# Nanobody design against a YlxP-like protein

A tyrosine on a β-strand is the landmark of this site, offering an aromatic ring for packing and backbone groups for hydrogen bonds. Beside it lies a largely polar helical surface. The target is a YlxP-like protein from the Terrabacteria group, possibly a single domain of it. All structures and effects on binding described here are inferred by computation, not observed in experiments.

Target sequence: MIVAVLRVELRLAGARSLKDKRRVVQSLLDRARREFRVAAAEVDRQDSWRRATLGFACVSAAADHASQILSRVTGLIERETRVELIDYAIEIL

Starting nanobody: EVQLVESGGGVVQPGGSLRLSCVASRITPDLDMVAWYRQTPGNQRDWLATITRKGVARYADSVKGRFTVSRDNAKNTVYLQMNSLRPEDTALYYCRDQIYGYWGQGTLVTVSS

Structure prediction before any mutation:
């Protein structure tokens, strides 16, 4: 059994309120859950309008498959124009 | 078959530099997230670096500061610049498409005096 995790650091330069940020973050979390069936949450920087730290997790029988899923999640996030991906880390546990 | 092609390997002296290239064959989708690995005989492939489509890069601690991954999306090519090479960097170097899981054939780097 393989468990893999992804942590991403985001900048939301266009956000004008915490409510703005939450709308964007929630949309990303929901899309990642729906499309890739991963666990997802905002895990740090909840008080910042302009930054977010998101966490994702999945299970698989194979490390390559788990890494591939989380790489696709990273791609989904990077394509979102309302955020800038400033850092990411994928780890096999 | 879908193929990634690594190139730029060779023999260099300790302290030298090499730049590796990874290009997709004409039937492979455009490169997205790409990682570099290396392998020595009898061992598993070790992750070295990863770069996203927009150029966000991460590095293994063992190569941070010495290796730089970059890309030219107009040429559908990802690069690995290797500086300050050491004999322990001798290995077969692979690129991998992280979206689809495709590997290249590898390019050999030998660092010896």

Numbering is sequential along each chain and follows no antibody scheme. Initially, the binder's CDR1 packs Met33 against target Ser71, Thr74 and Tyr88. CDR2 grips target Glu78 and Tyr88 and forms a salt bridge from its Arg58 to Asp87. In CDR3, Ile99 meets target Gln68, Ser71 and Arg72. Each trial makes replacements in the running best, beginning with this design.

## Trial 1: I51V + G55P

With I51V + G55P, the modelled interface deteriorates severely. These CDR2 positions originally only graze target Tyr88 and Glu78, respectively, yet the variant cannot be placed reliably. Proline may distort a turn that needs glycine's flexibility, although its effect is not isolated.

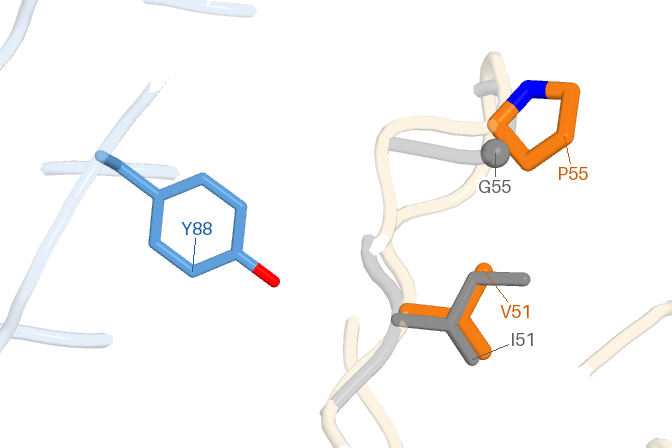
I51V + G55P near target Tyr88, with old side chains gray, new ones orange and target residues blue. The close-ups each come from a single predicted structure, whose polar contacts are dashed; the text counts only contacts that most of the models share.

## Trial 2: V56K + Q98Y + I99Q

V56K + Q98Y + I99Q is far inferior by the score. Lys56 keeps valine's contacts with target Tyr88, and Tyr98 gains packing on target Gln68 and Ser71. Gln99, however, gives up isoleucine's packing and backbone hydrogen bonds along the helix. That loss may outweigh the gains, which include a salt bridge from binder Asp32 to target Arg79.

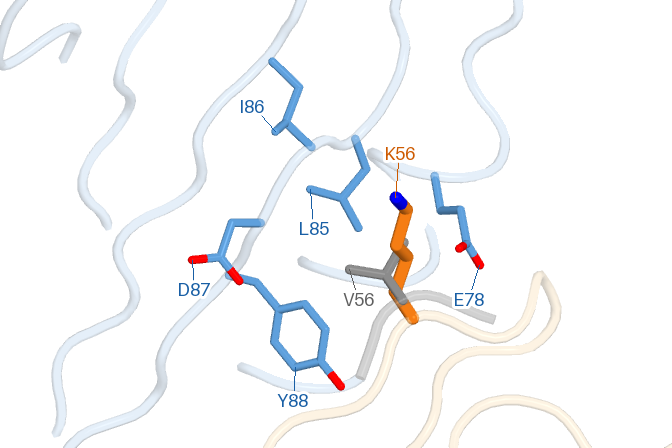
V56K beside target Glu78 and the strand from Leu85 to Tyr88.

## Trial 3: M33W + K54R + R96H

A large deterioration of the modelled interface follows M33W + K54R + R96H. No dependable pose remains. Tryptophan may be too bulky for methionine's place between target helix and strand, but the Glu78 contact at binder position 54 and the peripheral Arg96 also change.

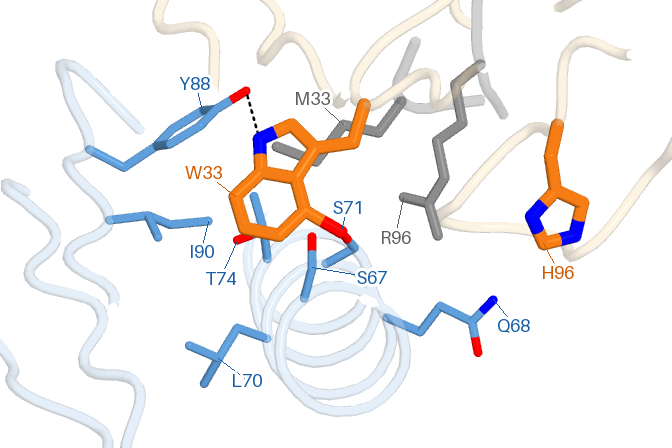
M33W + R96H with target residues including Ser67, Ser71, Thr74 and Tyr88.

## Trial 4: T52R + I99V + Y100N

By the score, T52R + I99V + Y100N is markedly inferior, and its placement is uncertain. The binder's small Thr52 hydrogen-bonds to target Glu78 while packing on Tyr88, so arginine may not fit despite its complementary charge. The trial also shortens Ile99 and replaces the lightly engaged Tyr100.

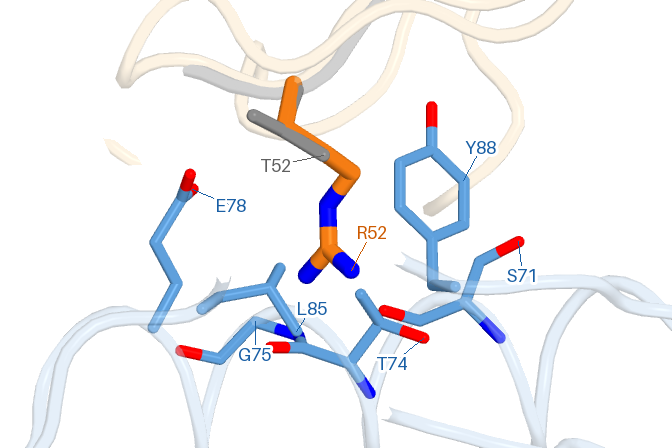
T52R, laid onto the earlier pose, near target Thr74, Glu78 and Tyr88.

## Trial 5: G55D + R96M

The modelled interface deteriorates with G55D + R96M. Gly55 originally brushes target Glu78, and Arg96 brushes Asp64 and Ser67; neither replacement keeps a steady contact. Both make the binder less positive near acidic residues, a possible cost. Binder Gln98 gains a hydrogen bond to target Ser71, while Ile99 loses its bond to Gln68.

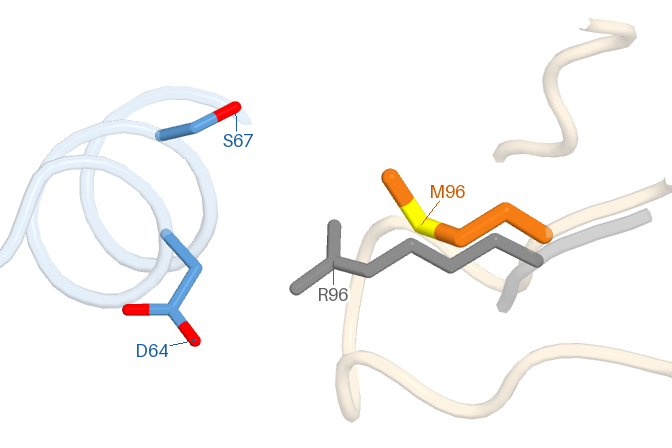
R96M beside target Asp64 and Ser67.

## Trial 6: R53Y + K54N

R53Y + K54N proves inferior by the score. Both CDR2 residues retain backbone hydrogen bonds to target Glu78, but Asn54 lacks lysine's bond to that residue's backbone. Removing positive charge beside the glutamate may contribute, and binder Ile99 again loses its bond to target Gln68.

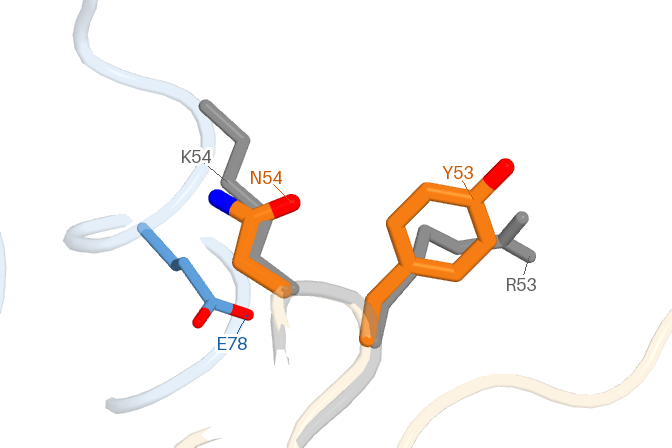
R53Y + K54N around target Glu78.

## Trial 7: M33V + V56T + Q98L

M33V + V56T + Q98L makes the modelled interface deteriorate sharply, leaving no trustworthy pose. Valine is shorter than Met33 and threonine more polar than Val56, so both might weaken packing on target Tyr88. Leucine also removes a polar group near target Ser71.

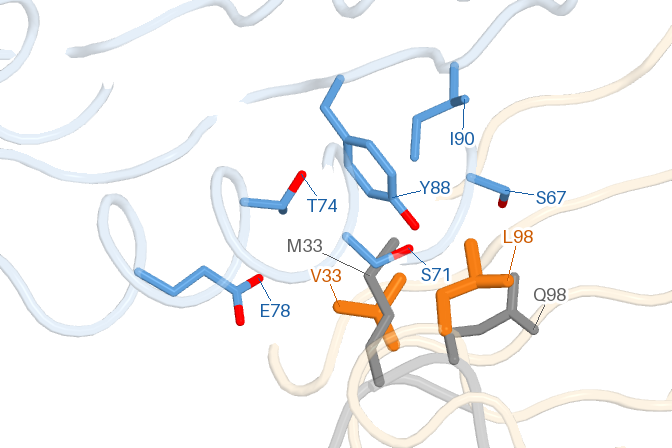
M33V + Q98L with target residues including Ser67, Ser71, Thr74 and Tyr88.

## Trial 8: K54S + Y100V

The pair K54S + Y100V is greatly inferior by the score and yields no reliable complex. Serine lacks the reach and charge of Lys54 at target Glu78. This seems a likelier cause than replacing Tyr100, which only skims the target helix.

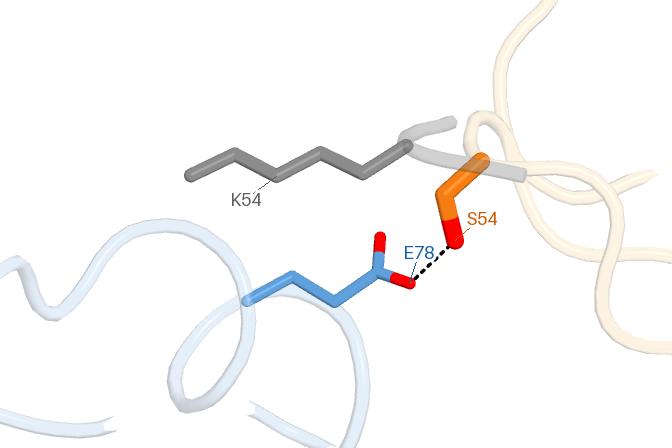
K54S next to target Glu78.

## Trial 9: D32L + T52F + A57L

Under D32L + T52F + A57L, the modelled interface deteriorates badly, with no credible pose. Binder Asp32 and Ala57 originally make only marginal contact with target Arg79 and Tyr88. Phenylalanine cannot supply Thr52's hydrogen bond to Glu78 and, like arginine, may crowd that position.

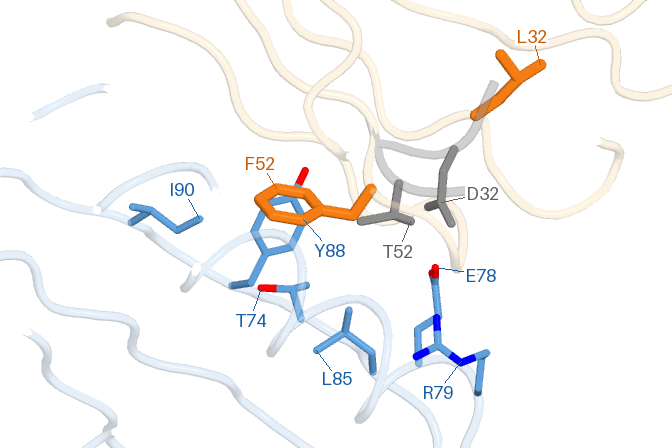
D32L + T52F, laid onto the earlier pose, near target Glu78, Arg79 and Tyr88.

## Trial 10: A57L + Y100H + G101D

A57L + Y100H + G101D comes out far inferior by the score. Leu57 makes no lasting contact, His100 remains peripheral, and binder Val56 loses its backbone bond to target Tyr88. Asp101 packs on target Gln68 but approaches the like-charged Asp64. Repulsion and a looser hold on the strand may outweigh new polar contacts from binder Asp32 and Arg96.

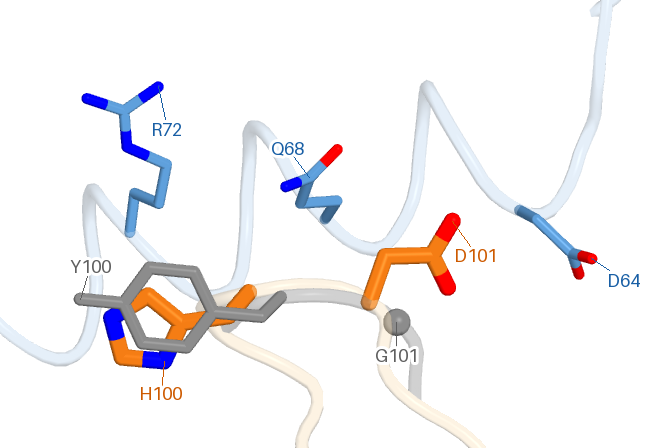
Y100H + G101D near target Asp64, Gln68 and Arg72.

## Trial 11: M33I + K54N + R58Y

For M33I + K54N + R58Y, the modelled interface deteriorates greatly and the pose is unresolved. Tyrosine cannot reproduce Arg58's salt bridge to target Asp87. The binder's contacts through Met33 and Lys54 are altered too, so no single cause emerges.

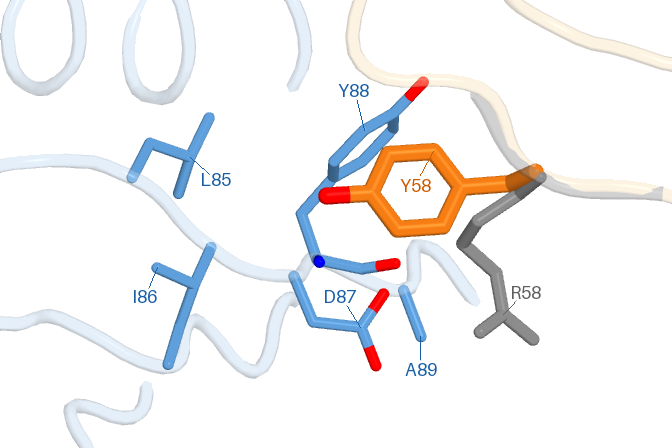
R58Y, laid onto the earlier pose, beside target Asp87, Tyr88 and Ala89.

## Trial 12: Y100I + G101N

Y100I + G101N is superior by the score and becomes the running best. Like their predecessors, both CDR3 residues touch the target only lightly. The gains lie nearby: binder Arg96 hydrogen-bonds to target Ser67 and the Asp64 backbone, and Gln98 to Ser71. The loop may sit better, with neutral Asn101 avoiding the repulsion that aspartate would bring.

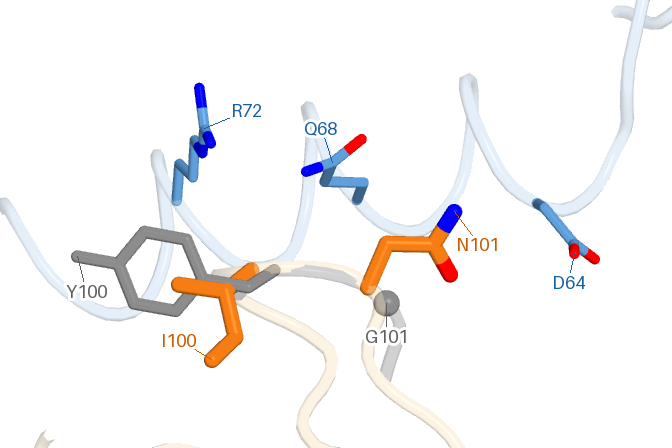
Y100I + G101N near target Asp64, Gln68 and Arg72.

## Trial 13: R53D + K54R + V56Y

Relative to the new running best, R53D + K54R + V56Y is much inferior by the score, with no convincing placement. Asp53 brings negative charge to the loop holding target Glu78, Arg54 changes the shape of a bonding side chain, and Tyr56 may crowd target Tyr88.

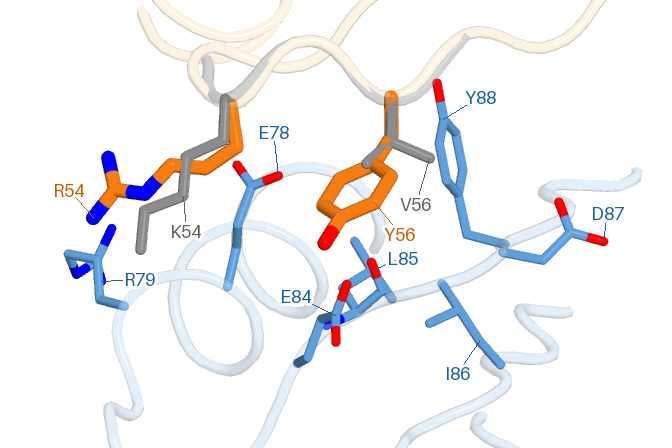
K54R + V56Y, laid onto the earlier pose, near target Glu78, Leu85 and Tyr88.

## Trial 14: R53A + K54Q + R96K

The modelled interface deteriorates steeply after R53A + K54Q + R96K, and no pose can be trusted. The CDR2 replacements remove positive charge near target Glu78. Lys96 keeps its charge but may not reproduce arginine's hydrogen bonds to target Asp64 and Ser67.

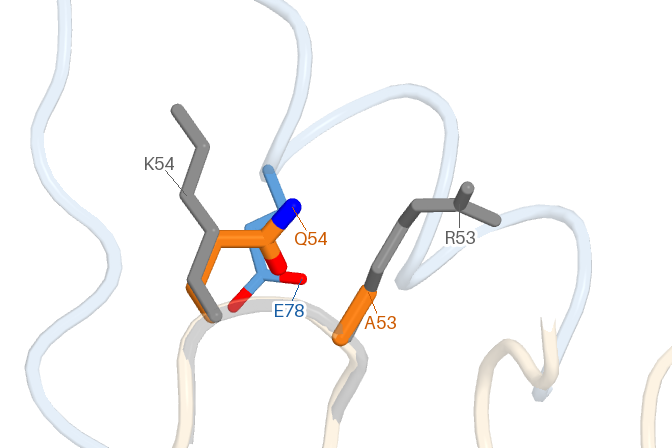
R53A + K54Q around target Glu78.

## Trial 15: T50S + V56I + I100N

With T50S + V56I + I100N, the modelled interface improves, and all three replacements enter the running best. Ser50 keeps its backbone bond to target Tyr88 and trades packing for a side-chain hydrogen bond. The longer Ile56 preserves valine's contacts and reaches target Leu85, while Asn100 stays peripheral. A closer fit to the strand is a plausible explanation. Elsewhere, binder Asp32 gains a salt bridge to target Arg79 but nears Glu78, and Met33 loses its packing on Thr74.

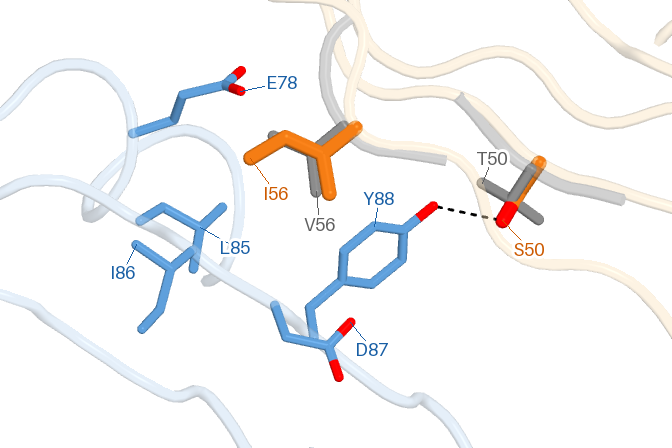
T50S + V56I beside target Leu85, Ile86, Asp87 and Tyr88.

## Trial 16: R58F + I99Y + N100T

R58F + I99Y + N100T is substantially inferior by the score. The binder shifts, and Phe58 packs on target Leu70, Ser71, Thr74 and Ile90, whereas arginine rested on Tyr88. Tyr99 moves to target Arg79, abandoning isoleucine's contacts, and Thr100 has no steady partner. Binder Met33 and Ser50 lose contacts with Tyr88, which the new packing apparently cannot offset.

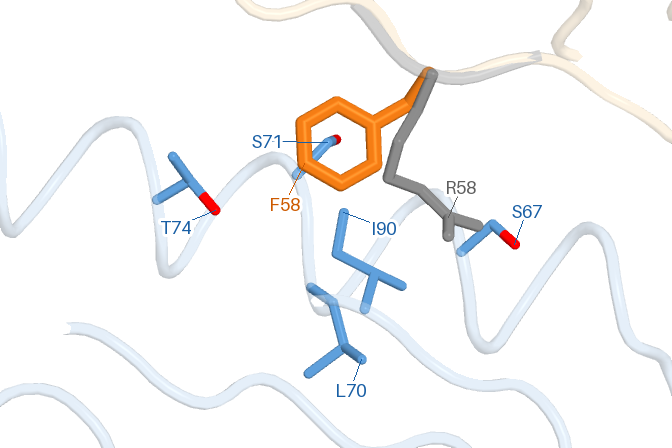
R58F, with the old binder laid onto the new pose, near target Leu70, Ser71, Thr74 and Ile90.

## The resulting design

The best design comes from trial 15 and carries T50S + V56I + Y100N + G101N relative to the start. It is superior to the start by the score, and its interface is predicted with confidence.

Final nanobody: EVQLVESGGGVVQPGGSLRLSCVASRITPDLDMVAWYRQTPGNQRDWLASITRKGIARYADSVKGRFTVSRDNAKNTVYLQMNSLRPEDTALYYCRDQINNYWGQGTLVTVSS

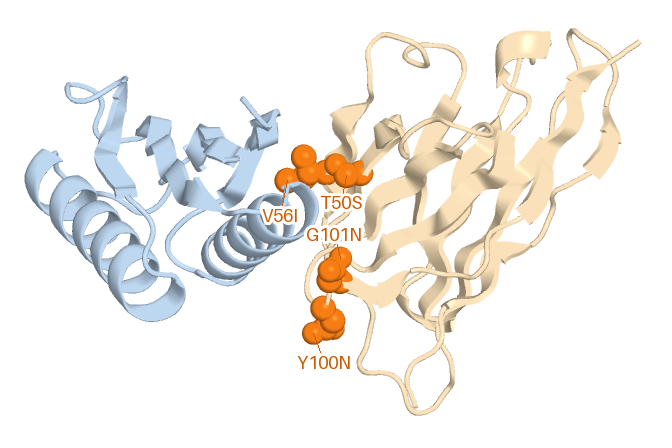
The final complex, with the target pale blue, the binder pale orange and side chains that differ from the start as orange spheres.

## What the target asks of a binder

No replacement was tested alone, so these preferences are provisional. Around target Tyr88, the predictions favor flexible Met33, small polar Ser50 and aliphatic Ile56, which also reaches Leu85. Binder Arg58 packs here too, although its initial salt bridge to Asp87 is absent from the final model.

At target Glu78, they favor compact Thr52 followed by basic Arg53 and Lys54; every variant replacing that lysine is inferior by the score. Binder Asp32 pairs with the neighbouring Arg79. Along the helix, Ile99 supplies packing and backbone bonds, while Arg96, Gln98 and Asn101 offer hydrogen bonds to target Asp64, Ser67 and Ser71. Binder position 100 accepts either isoleucine or asparagine.

The predictions disfavor combinations that put bulk at binder positions 33, 52 or 57, replace Gly55 or Ile99, or add acid at 53 or 101. They favor modest adjustments that preserve the hold on target Tyr88 and Glu78.